Changing an antibody interface with a YlxR family protein

Target, a YlxR family protein from Actinomycetota: MTPRRTCIGCRRVRPQDELVRVARTAQGELVLSRRQPGRGAWLCPGSPVCLAAAERRGGFARALRASVSAEAVATLRERLGA

Starting antibody Fv: VH: EVQLQESGPSLVKPSQTLSLTCSVTGDSISDYYNSWIRKFPGNKLEYMGYIRYNGRTVYHPSLKSRISITRDTSKNQYYLQLNSVTTEDTATYYCASKFPEVWGAGTTVTVSS VL: DIVLTQSPATLSVTPGDSVSLSCRASQSIGEVLHWYQQKSHESPRLLIKYVFFLQSGIPSRFSGSGSGTDFTLSINSVETEDFGMYFCQQNYRKARTFGGGTKLEIK

In silico complex, binder last:
Amino acid sequence: MTPRRTCIGCRRVRPQDELVRVARTAQGELVLSRRQPGRGAWLCPGSPVCLAAAERRGGFARALRASVSAEAVATLRERLGA
Amino acid sequence: EVQLQESGPSLVKPSQTLSLTCSVTGDSISDYYNSWIRKFPGNKLEYMGYIRYNGRTVYHPSLKSRISITRDTSKNQYYLQLNSVTTEDTATYYCASKFPEVWGAGTTVTVSS
Amino acid sequence: DIVLTQSPATLSVTPGDSVSLSCRASQSIGEVLHWYQQKSHESPRLLIKYVFFLQSGIPSRFSGSGSGTDFTLSINSVETEDFGMYFCQQNYRKARTFGGGTKLEIK
């Protein structure tokens, strides 16, 4: 049974294989990785709407239980192409 | 549905500036990153650069001295200028949206005397 | 620049064969890698985004794997419509780059 996760943007619950995992490194960088240790924030892949909603709601900081800089989010946005 | 269409000359002389237009329908160019990509004879692709939703640009380092990407959001168009072309710039030029996800049909540009 | 090295350059197969196409990055790019198909006289088509995510309308015989520097596109039971060029592409750094491509051709 595939674990289910909530997209921090649209708030829909999906199998985790349908979402990308965003994780925070010790240096505070946001990376797309299923293998990075720690908490994950889950997001619909390639969705500008979901990314914008997550930013607006403070969803990254809440899901990762850590502060998230504007620079870290900007880097993530580049990698998502939105 | 987002659609992209390239337009511009098919033949450009060496040392001239290549200018292409990408016309976008279906969504605003201010919603996504928009790119220029070219395919050389021999099936090699080069990511030339892109313009972000906020108008700031990124260029491939090898082209940085002679490339310019601009846009006109009121026309929903973005543009490529490539200065000082040589025969090595002969390629099929594509405009593309997002990372990219959607591609134009491409326009073949030959640089020849 | 992040260099993406694809191998083999050409892969000759019979329809029904299963194949794997390799993409290796010169530095870690996490999972920020995409796969494209380009058939003769067509624009490139996105097959897989972020290593694993199959685009809508792409057959389930296509799949992707890998992380960091080593990535694979797999085609289970190649069909005649699959022949053409395959490219990997990274968005990890601002200077986005493509791999050199693999040509999948009929034996």

The site includes target Arg77 to Ala82, the stretch from Glu29 to Gln36, and a patch around Asp17 to Val20 and Pro45. Numbering is sequential along each chain, and antibody residues are marked VH or VL. All structures and binding outcomes are computed predictions, untested by experiment. Each mutant is made from and compared with the template, the best design so far.

1. What happens on changing VL asparagine 91 to serine, in CDR-L3, where it grazes target Glu78 and Arg79? Predicted binding is much weaker, and no reliable pose emerges. Such faint contacts do not explain the loss; the asparagine may support the loop's shape.

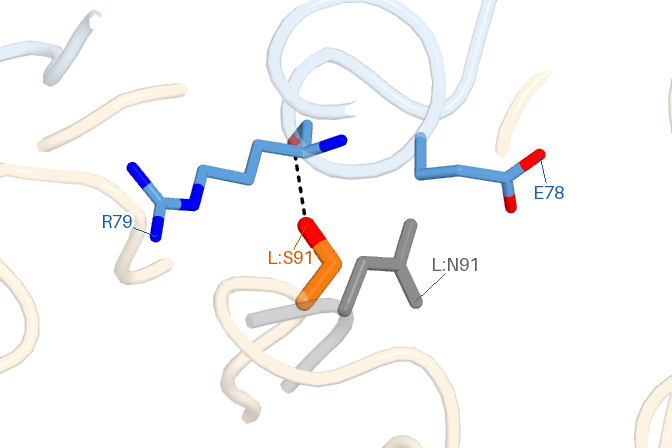
VL asparagine 91 to serine near target Glu78 and Arg79, with the old side chain gray, the new orange and the target blue. In every panel, a dashed line is a polar contact in that particular model; the text follows the consensus of the predictions, so the two can differ.

2. How do VL phenylalanine 52 to serine, tyrosine 92 to methionine and arginine 96 to serine fare together? Phe52 rests on target Arg34, Tyr92 lies against target Arg79 and bonds to it through the backbone, and Arg96 hydrogen-bonds to target Glu78's backbone. The mutant ranks far worse, and its placement is uncertain. Losing the rings and arginine's reach may all contribute.

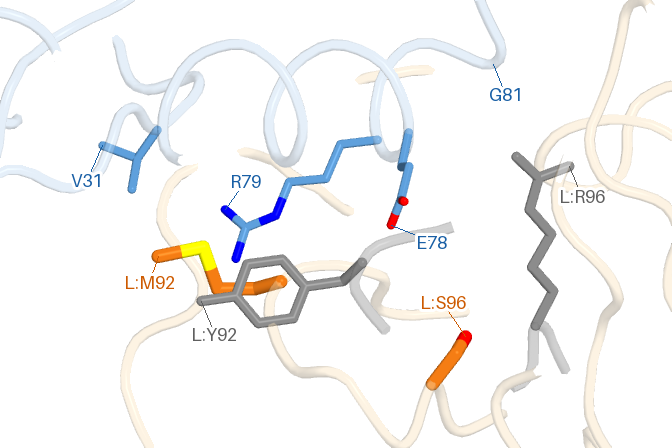
VL tyrosine 92 to methionine and arginine 96 to serine, near target Glu78 and Arg79.

3. What about VH tyrosine 33 to asparagine and lysine 98 to tyrosine, with VL phenylalanine 52 to tryptophan? Tyr33 hydrogen-bonds to target Glu78 and covers Gly81 and Ala82, Lys98 has no lasting contact, and Phe52 meets target Arg34. Predicted binding is weaker, with no dependable pose. Asparagine offers less packing surface, but the replacements cannot be judged separately.

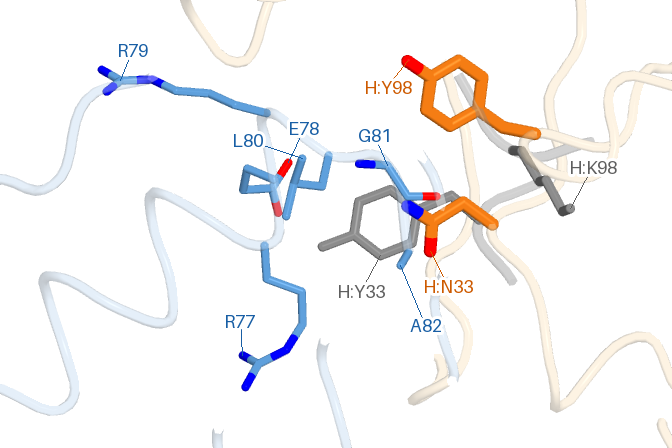
VH tyrosine 33 to asparagine and lysine 98 to tyrosine, overlaid on the template's pose beside target Arg77 to Ala82.

4. What follows from VL valine 32 to phenylalanine, lysine 49 to leucine and tyrosine 92 to arginine? The originals touch target Leu32 and Arg79, Pro45, and Arg79, respectively. The ranking is about unchanged. Phe32 additionally reaches target Val31 and Leu76, and Arg92 forms a salt bridge with target Glu29 but sits near the like-charged Arg79. Leu49 gives up the Pro45 packing, and VL Tyr50 loses its bond to Arg79's backbone. Gains and losses plausibly cancel.

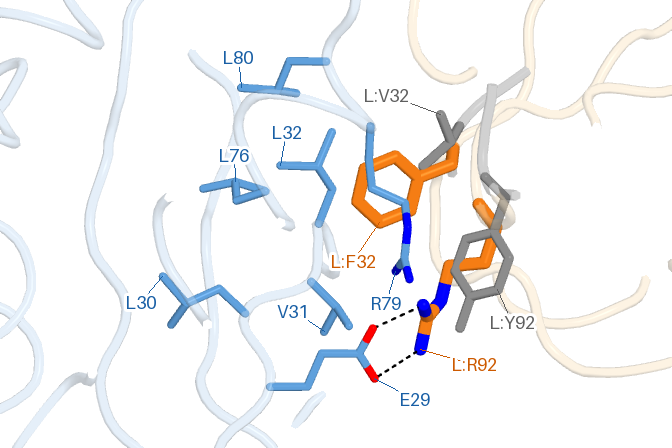
VL valine 32 to phenylalanine and tyrosine 92 to arginine, near target Glu29, Leu32 and Arg79.

5. Suppose we change VH tyrosine 33 to aspartate, with VL tyrosine 92 to phenylalanine and arginine 96 to threonine? Tyr33 and Arg96 both hydrogen-bond to target Glu78, while Tyr92 engages target Arg79. This mutant ranks far worse and cannot be placed reliably. Adding negative charge near Glu78 while removing a positive one is a possible cause.

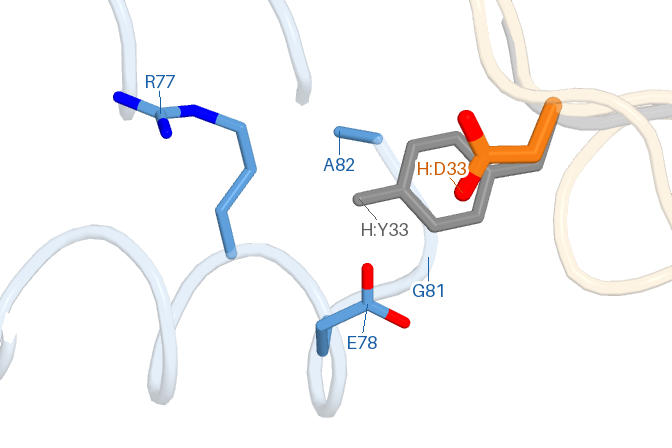
VH tyrosine 33 to aspartate, overlaid on the template's pose near target Glu78, Gly81 and Ala82.

6. Where do VH arginine 52 to proline and tyrosine 53 to threonine, plus VL tyrosine 92 to threonine, lead? Arg52 forms a salt bridge with target Glu78, Tyr53 hydrogen-bonds to target Arg77, and Tyr92 flanks target Arg79. Predicted binding is weaker. Pro52 only brushes Glu78, Thr53 loses steady contact, and Thr92 keeps just the backbone bond. The missing salt bridge is one suspect among several.

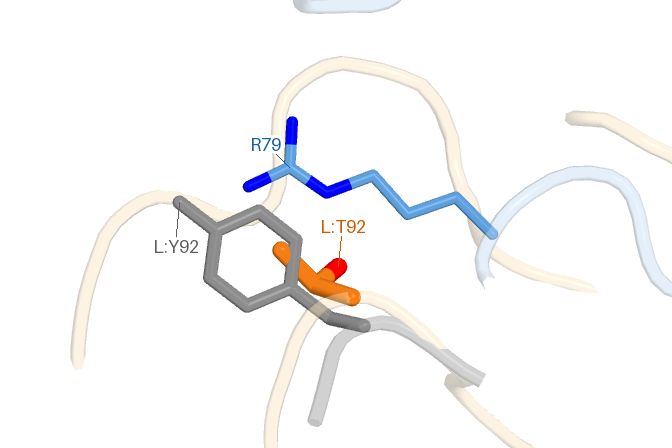
VL tyrosine 92 to threonine beside target Arg79.

7. What does VL phenylalanine 52 to tyrosine do, where the ring meets target Arg34? It ranks about the same. Tyrosine keeps that packing, so its hydroxyl seems to add little. Elsewhere, VL Arg96 loses its bond to target Glu78 without evident cost.

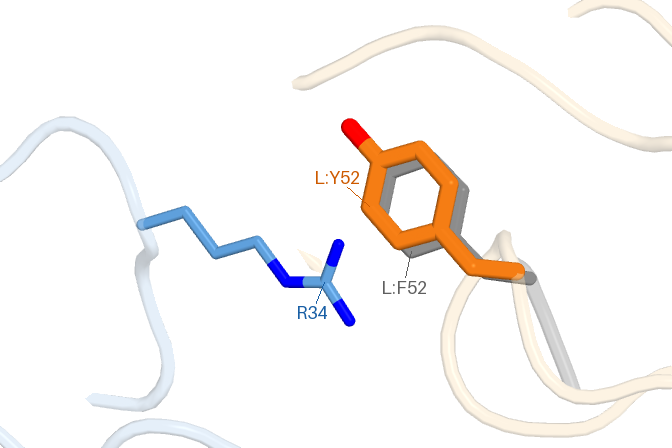
VL phenylalanine 52 to tyrosine beside target Arg34.

8. And VH lysine 98 to isoleucine, at a CDR-H3 position with no lasting target contact? The mutant ranks worse, with no trustworthy pose. Direct contacts cannot explain this. Mutant 3 also replaces this lysine, which may help through its charge or the loop's conformation.

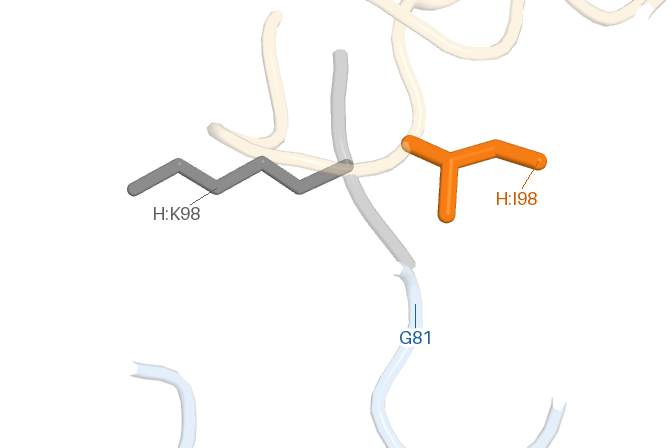
VH lysine 98 to isoleucine near target Gly81.

9. How do VL valine 32 to glutamate, phenylalanine 53 to tryptophan and tyrosine 92 to glutamate compare? Val32 touches target Leu32, both it and Tyr92 touch target Arg79, and Phe53 covers target Asp17 to Val20 and Pro45. Predicted binding is far weaker, and the pose is unresolved. Glutamates might seem to suit Arg79, but charge against Leu32 or crowding by tryptophan could outweigh that attraction.

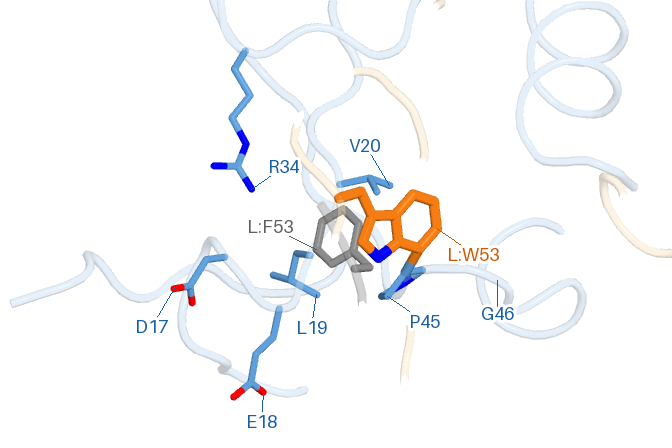
VL phenylalanine 53 to tryptophan near target Asp17 to Val20 and Pro45.

10. What comes of VH tyrosine 33 to phenylalanine and tyrosine 53 to aspartate, with VL phenylalanine 53 to isoleucine? The tyrosines hydrogen-bond to target Glu78 and Arg77, respectively, and the phenylalanine spans target Asp17 to Val20 and Pro45. Predicted binding is much stronger, and this mutant becomes the template. Phe33 still covers target Gly81 and Ala82, Ile53 keeps its patch except Val20, and Asp53 makes no steady contact. Both hydrogen bonds disappear, while VH Tyr50 gains packing against Glu78. A better overall fit is plausible, but no single replacement can take the credit.

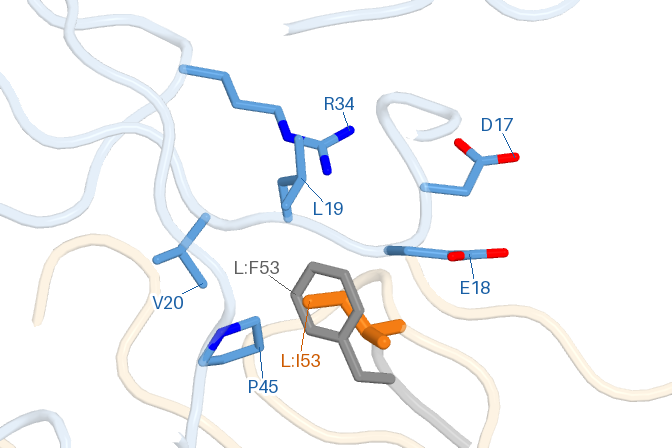
VL phenylalanine 53 to isoleucine near target Asp17 to Val20 and Pro45.

11. What is the effect of VH tyrosine 50 to methionine, where the tyrosine lies against target Glu78 and hydrogen-bonds to it? It ranks worse than the new template. Methionine scarcely reaches Glu78, and VH Tyr32 loses its packing on target Pro48. The acidic side chain probably benefits from both ring and hydroxyl, neither of which methionine supplies.

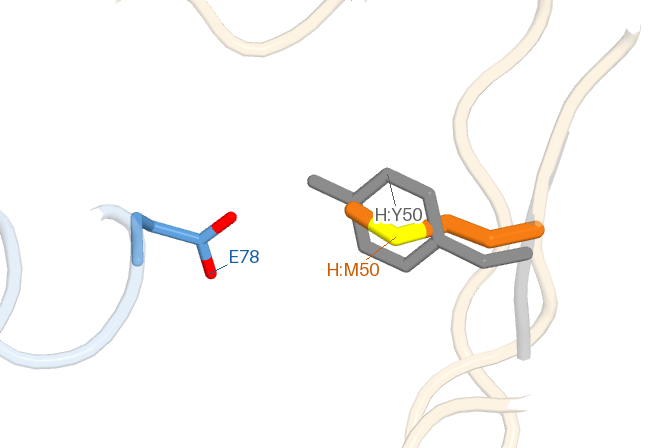
VH tyrosine 50 to methionine beside target Glu78.

12. What if the replacements are VL valine 32 to isoleucine, phenylalanine 52 to asparagine and tyrosine 92 to valine? These positions meet target Leu32, Arg34 and Arg79. Predicted binding is much weaker, with no credible pose. As in mutant 2, both rings lying against arginines go at once, which may cost too much packing.

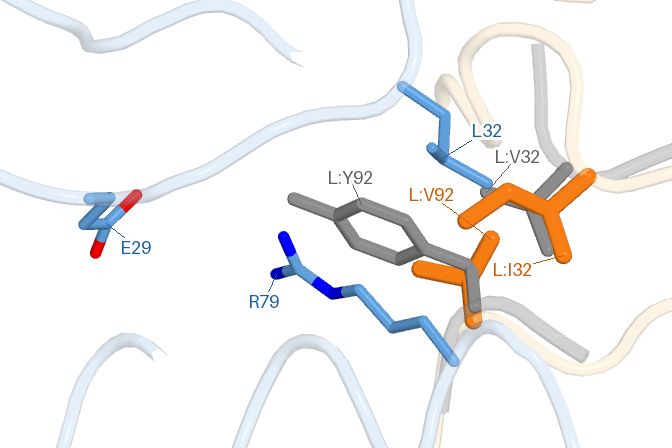
VL valine 32 to isoleucine and tyrosine 92 to valine, near target Leu32 and Arg79.

13. How does VH arginine 52 to histidine combine with VL tyrosine 92 to tryptophan and lysine 94 to arginine? Arg52 pairs with target Glu78, Lys94 rests against that glutamate, and Tyr92 meets target Arg79. The combination ranks far worse. His52 makes a hydrogen bond in place of the salt bridge, Arg94 loses contact, and Trp92 adds target Val31. VH Arg56 now pairs with Glu78, but VH Tyr50's packing is lost. Disruption around Glu78 seems the likeliest cause.

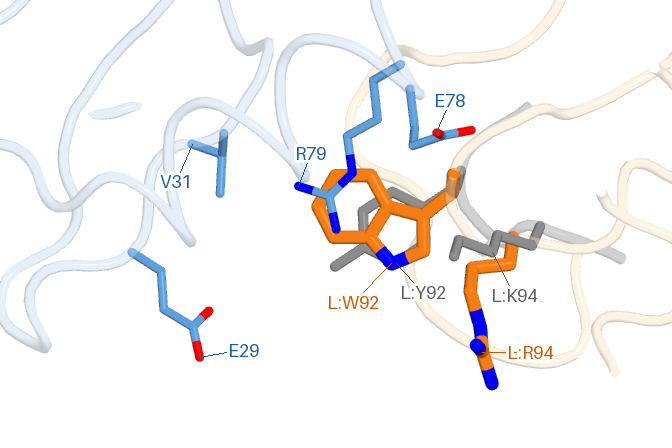
VL tyrosine 92 to tryptophan and lysine 94 to arginine, near target Val31, Glu78 and Arg79.

14. What about VH aspartate 31 to arginine, which starts out just brushing target Pro48 and Ala82? Predicted binding is essentially unchanged. Arginine only grazes Pro48, so charge appears to matter little at this edge.

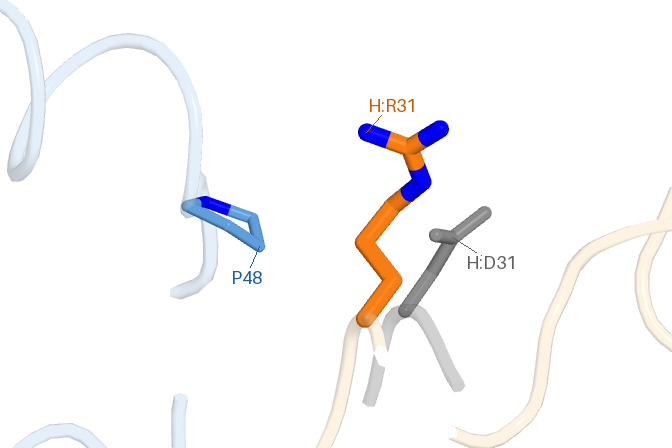
VH aspartate 31 to arginine near target Pro48.

15. How does VL tyrosine 92 to tryptophan fare alone, at its position against target Arg79? It ranks level with the template. Tryptophan keeps the packing and backbone bond and adds target Val31, while VL Lys49 loses target Pro45. This suggests that mutant 13 suffers from one or both of its other replacements.

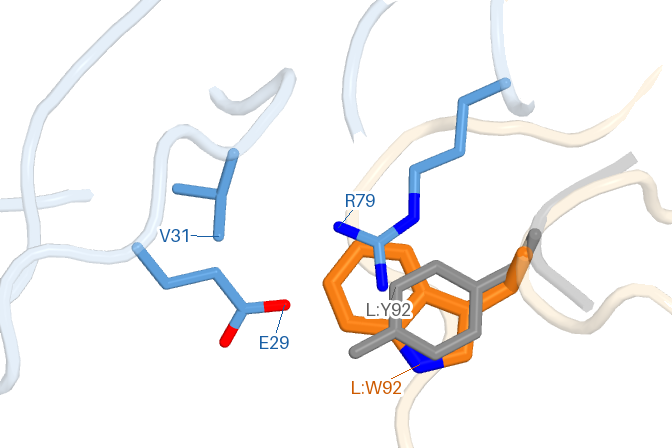
VL tyrosine 92 to tryptophan near target Glu29, Val31 and Arg79.

16. What happens with VL glycine 30 to tyrosine, in CDR-L1, where glycine hardly touches target Leu32? Predicted binding is stronger, and the mutant becomes the template. The new ring settles on target Val31, probably burying nonpolar surface that glycine cannot reach.

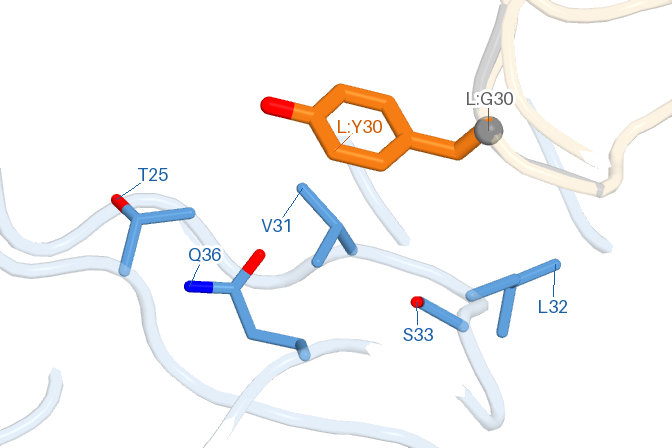
VL glycine 30 to tyrosine near target Val31 and Leu32.

17. And VH phenylalanine 99 to glycine, removing a CDR-H3 ring that skims target Gly46, Leu80 and Gly81? The ranking holds about steady, so the template stays. Glycine retains only a faint touch on Gly81, suggesting that the ring contributes little.

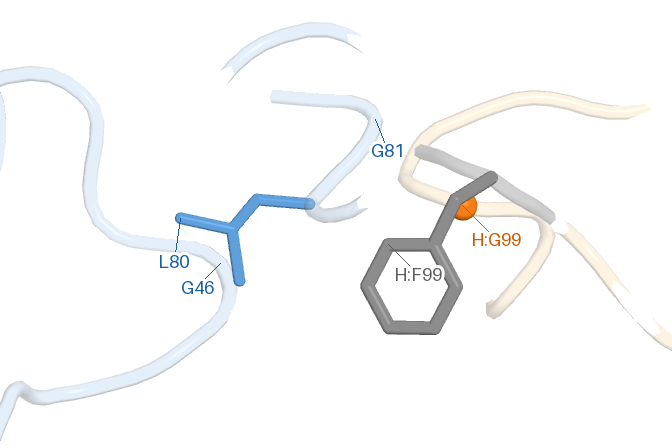
VH phenylalanine 99 to glycine near target Gly46, Leu80 and Gly81.

The best design is mutant 16, carrying VH Phe33 and Asp53 with VL Tyr30 and Ile53. It ranks far better than the start, and its interface is predicted with confidence.

Final sequence: VH: EVQLQESGPSLVKPSQTLSLTCSVTGDSISDYFNSWIRKFPGNKLEYMGYIRDNGRTVYHPSLKSRISITRDTSKNQYYLQLNSVTTEDTATYYCASKFPEVWGAGTTVTVSS VL: DIVLTQSPATLSVTPGDSVSLSCRASQSIYEVLHWYQQKSHESPRLLIKYVFILQSGIPSRFSGSGSGTDFTLSINSVETEDFGMYFCQQNYRKARTFGGGTKLEIK

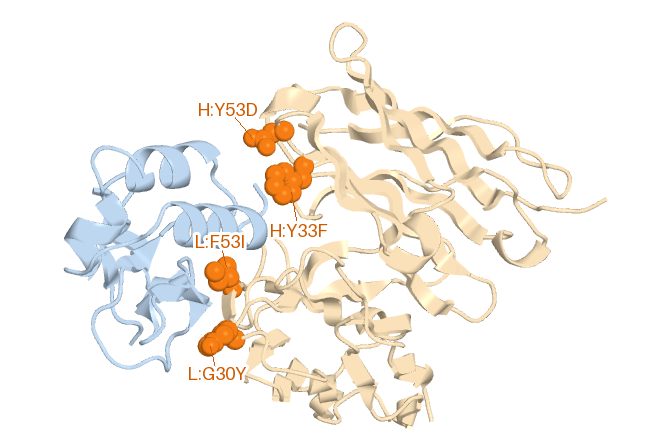
The final complex, with the target pale blue, the antibody pale orange and side chains differing from the start as orange spheres.

The predictions favor a binder that surrounds target Glu78 with a hydrogen-bonding ring at VH Tyr50 and, less certainly, with VH Arg52 and VL Lys94. They favor a ring at VL 30 against target Val31, and accept tyrosine or tryptophan at VL 92 against Arg79 and phenylalanine or tyrosine at VL 52 against Arg34. VL Glu31 and Tyr50, never varied, hold the target backbone around Arg34 and Leu80.

Nonpolar VH Phe33 over target Gly81 and Ala82 and VL Ile53 by target Pro45 are favored as a set with VH Asp53. The models argue against serine at VL 91 and isoleucine at VH 98, despite those positions' sparse contacts. They also discourage combinations that add acidic residues beside target Glu78 or Leu32, or strip both rings from Arg34 and Arg79.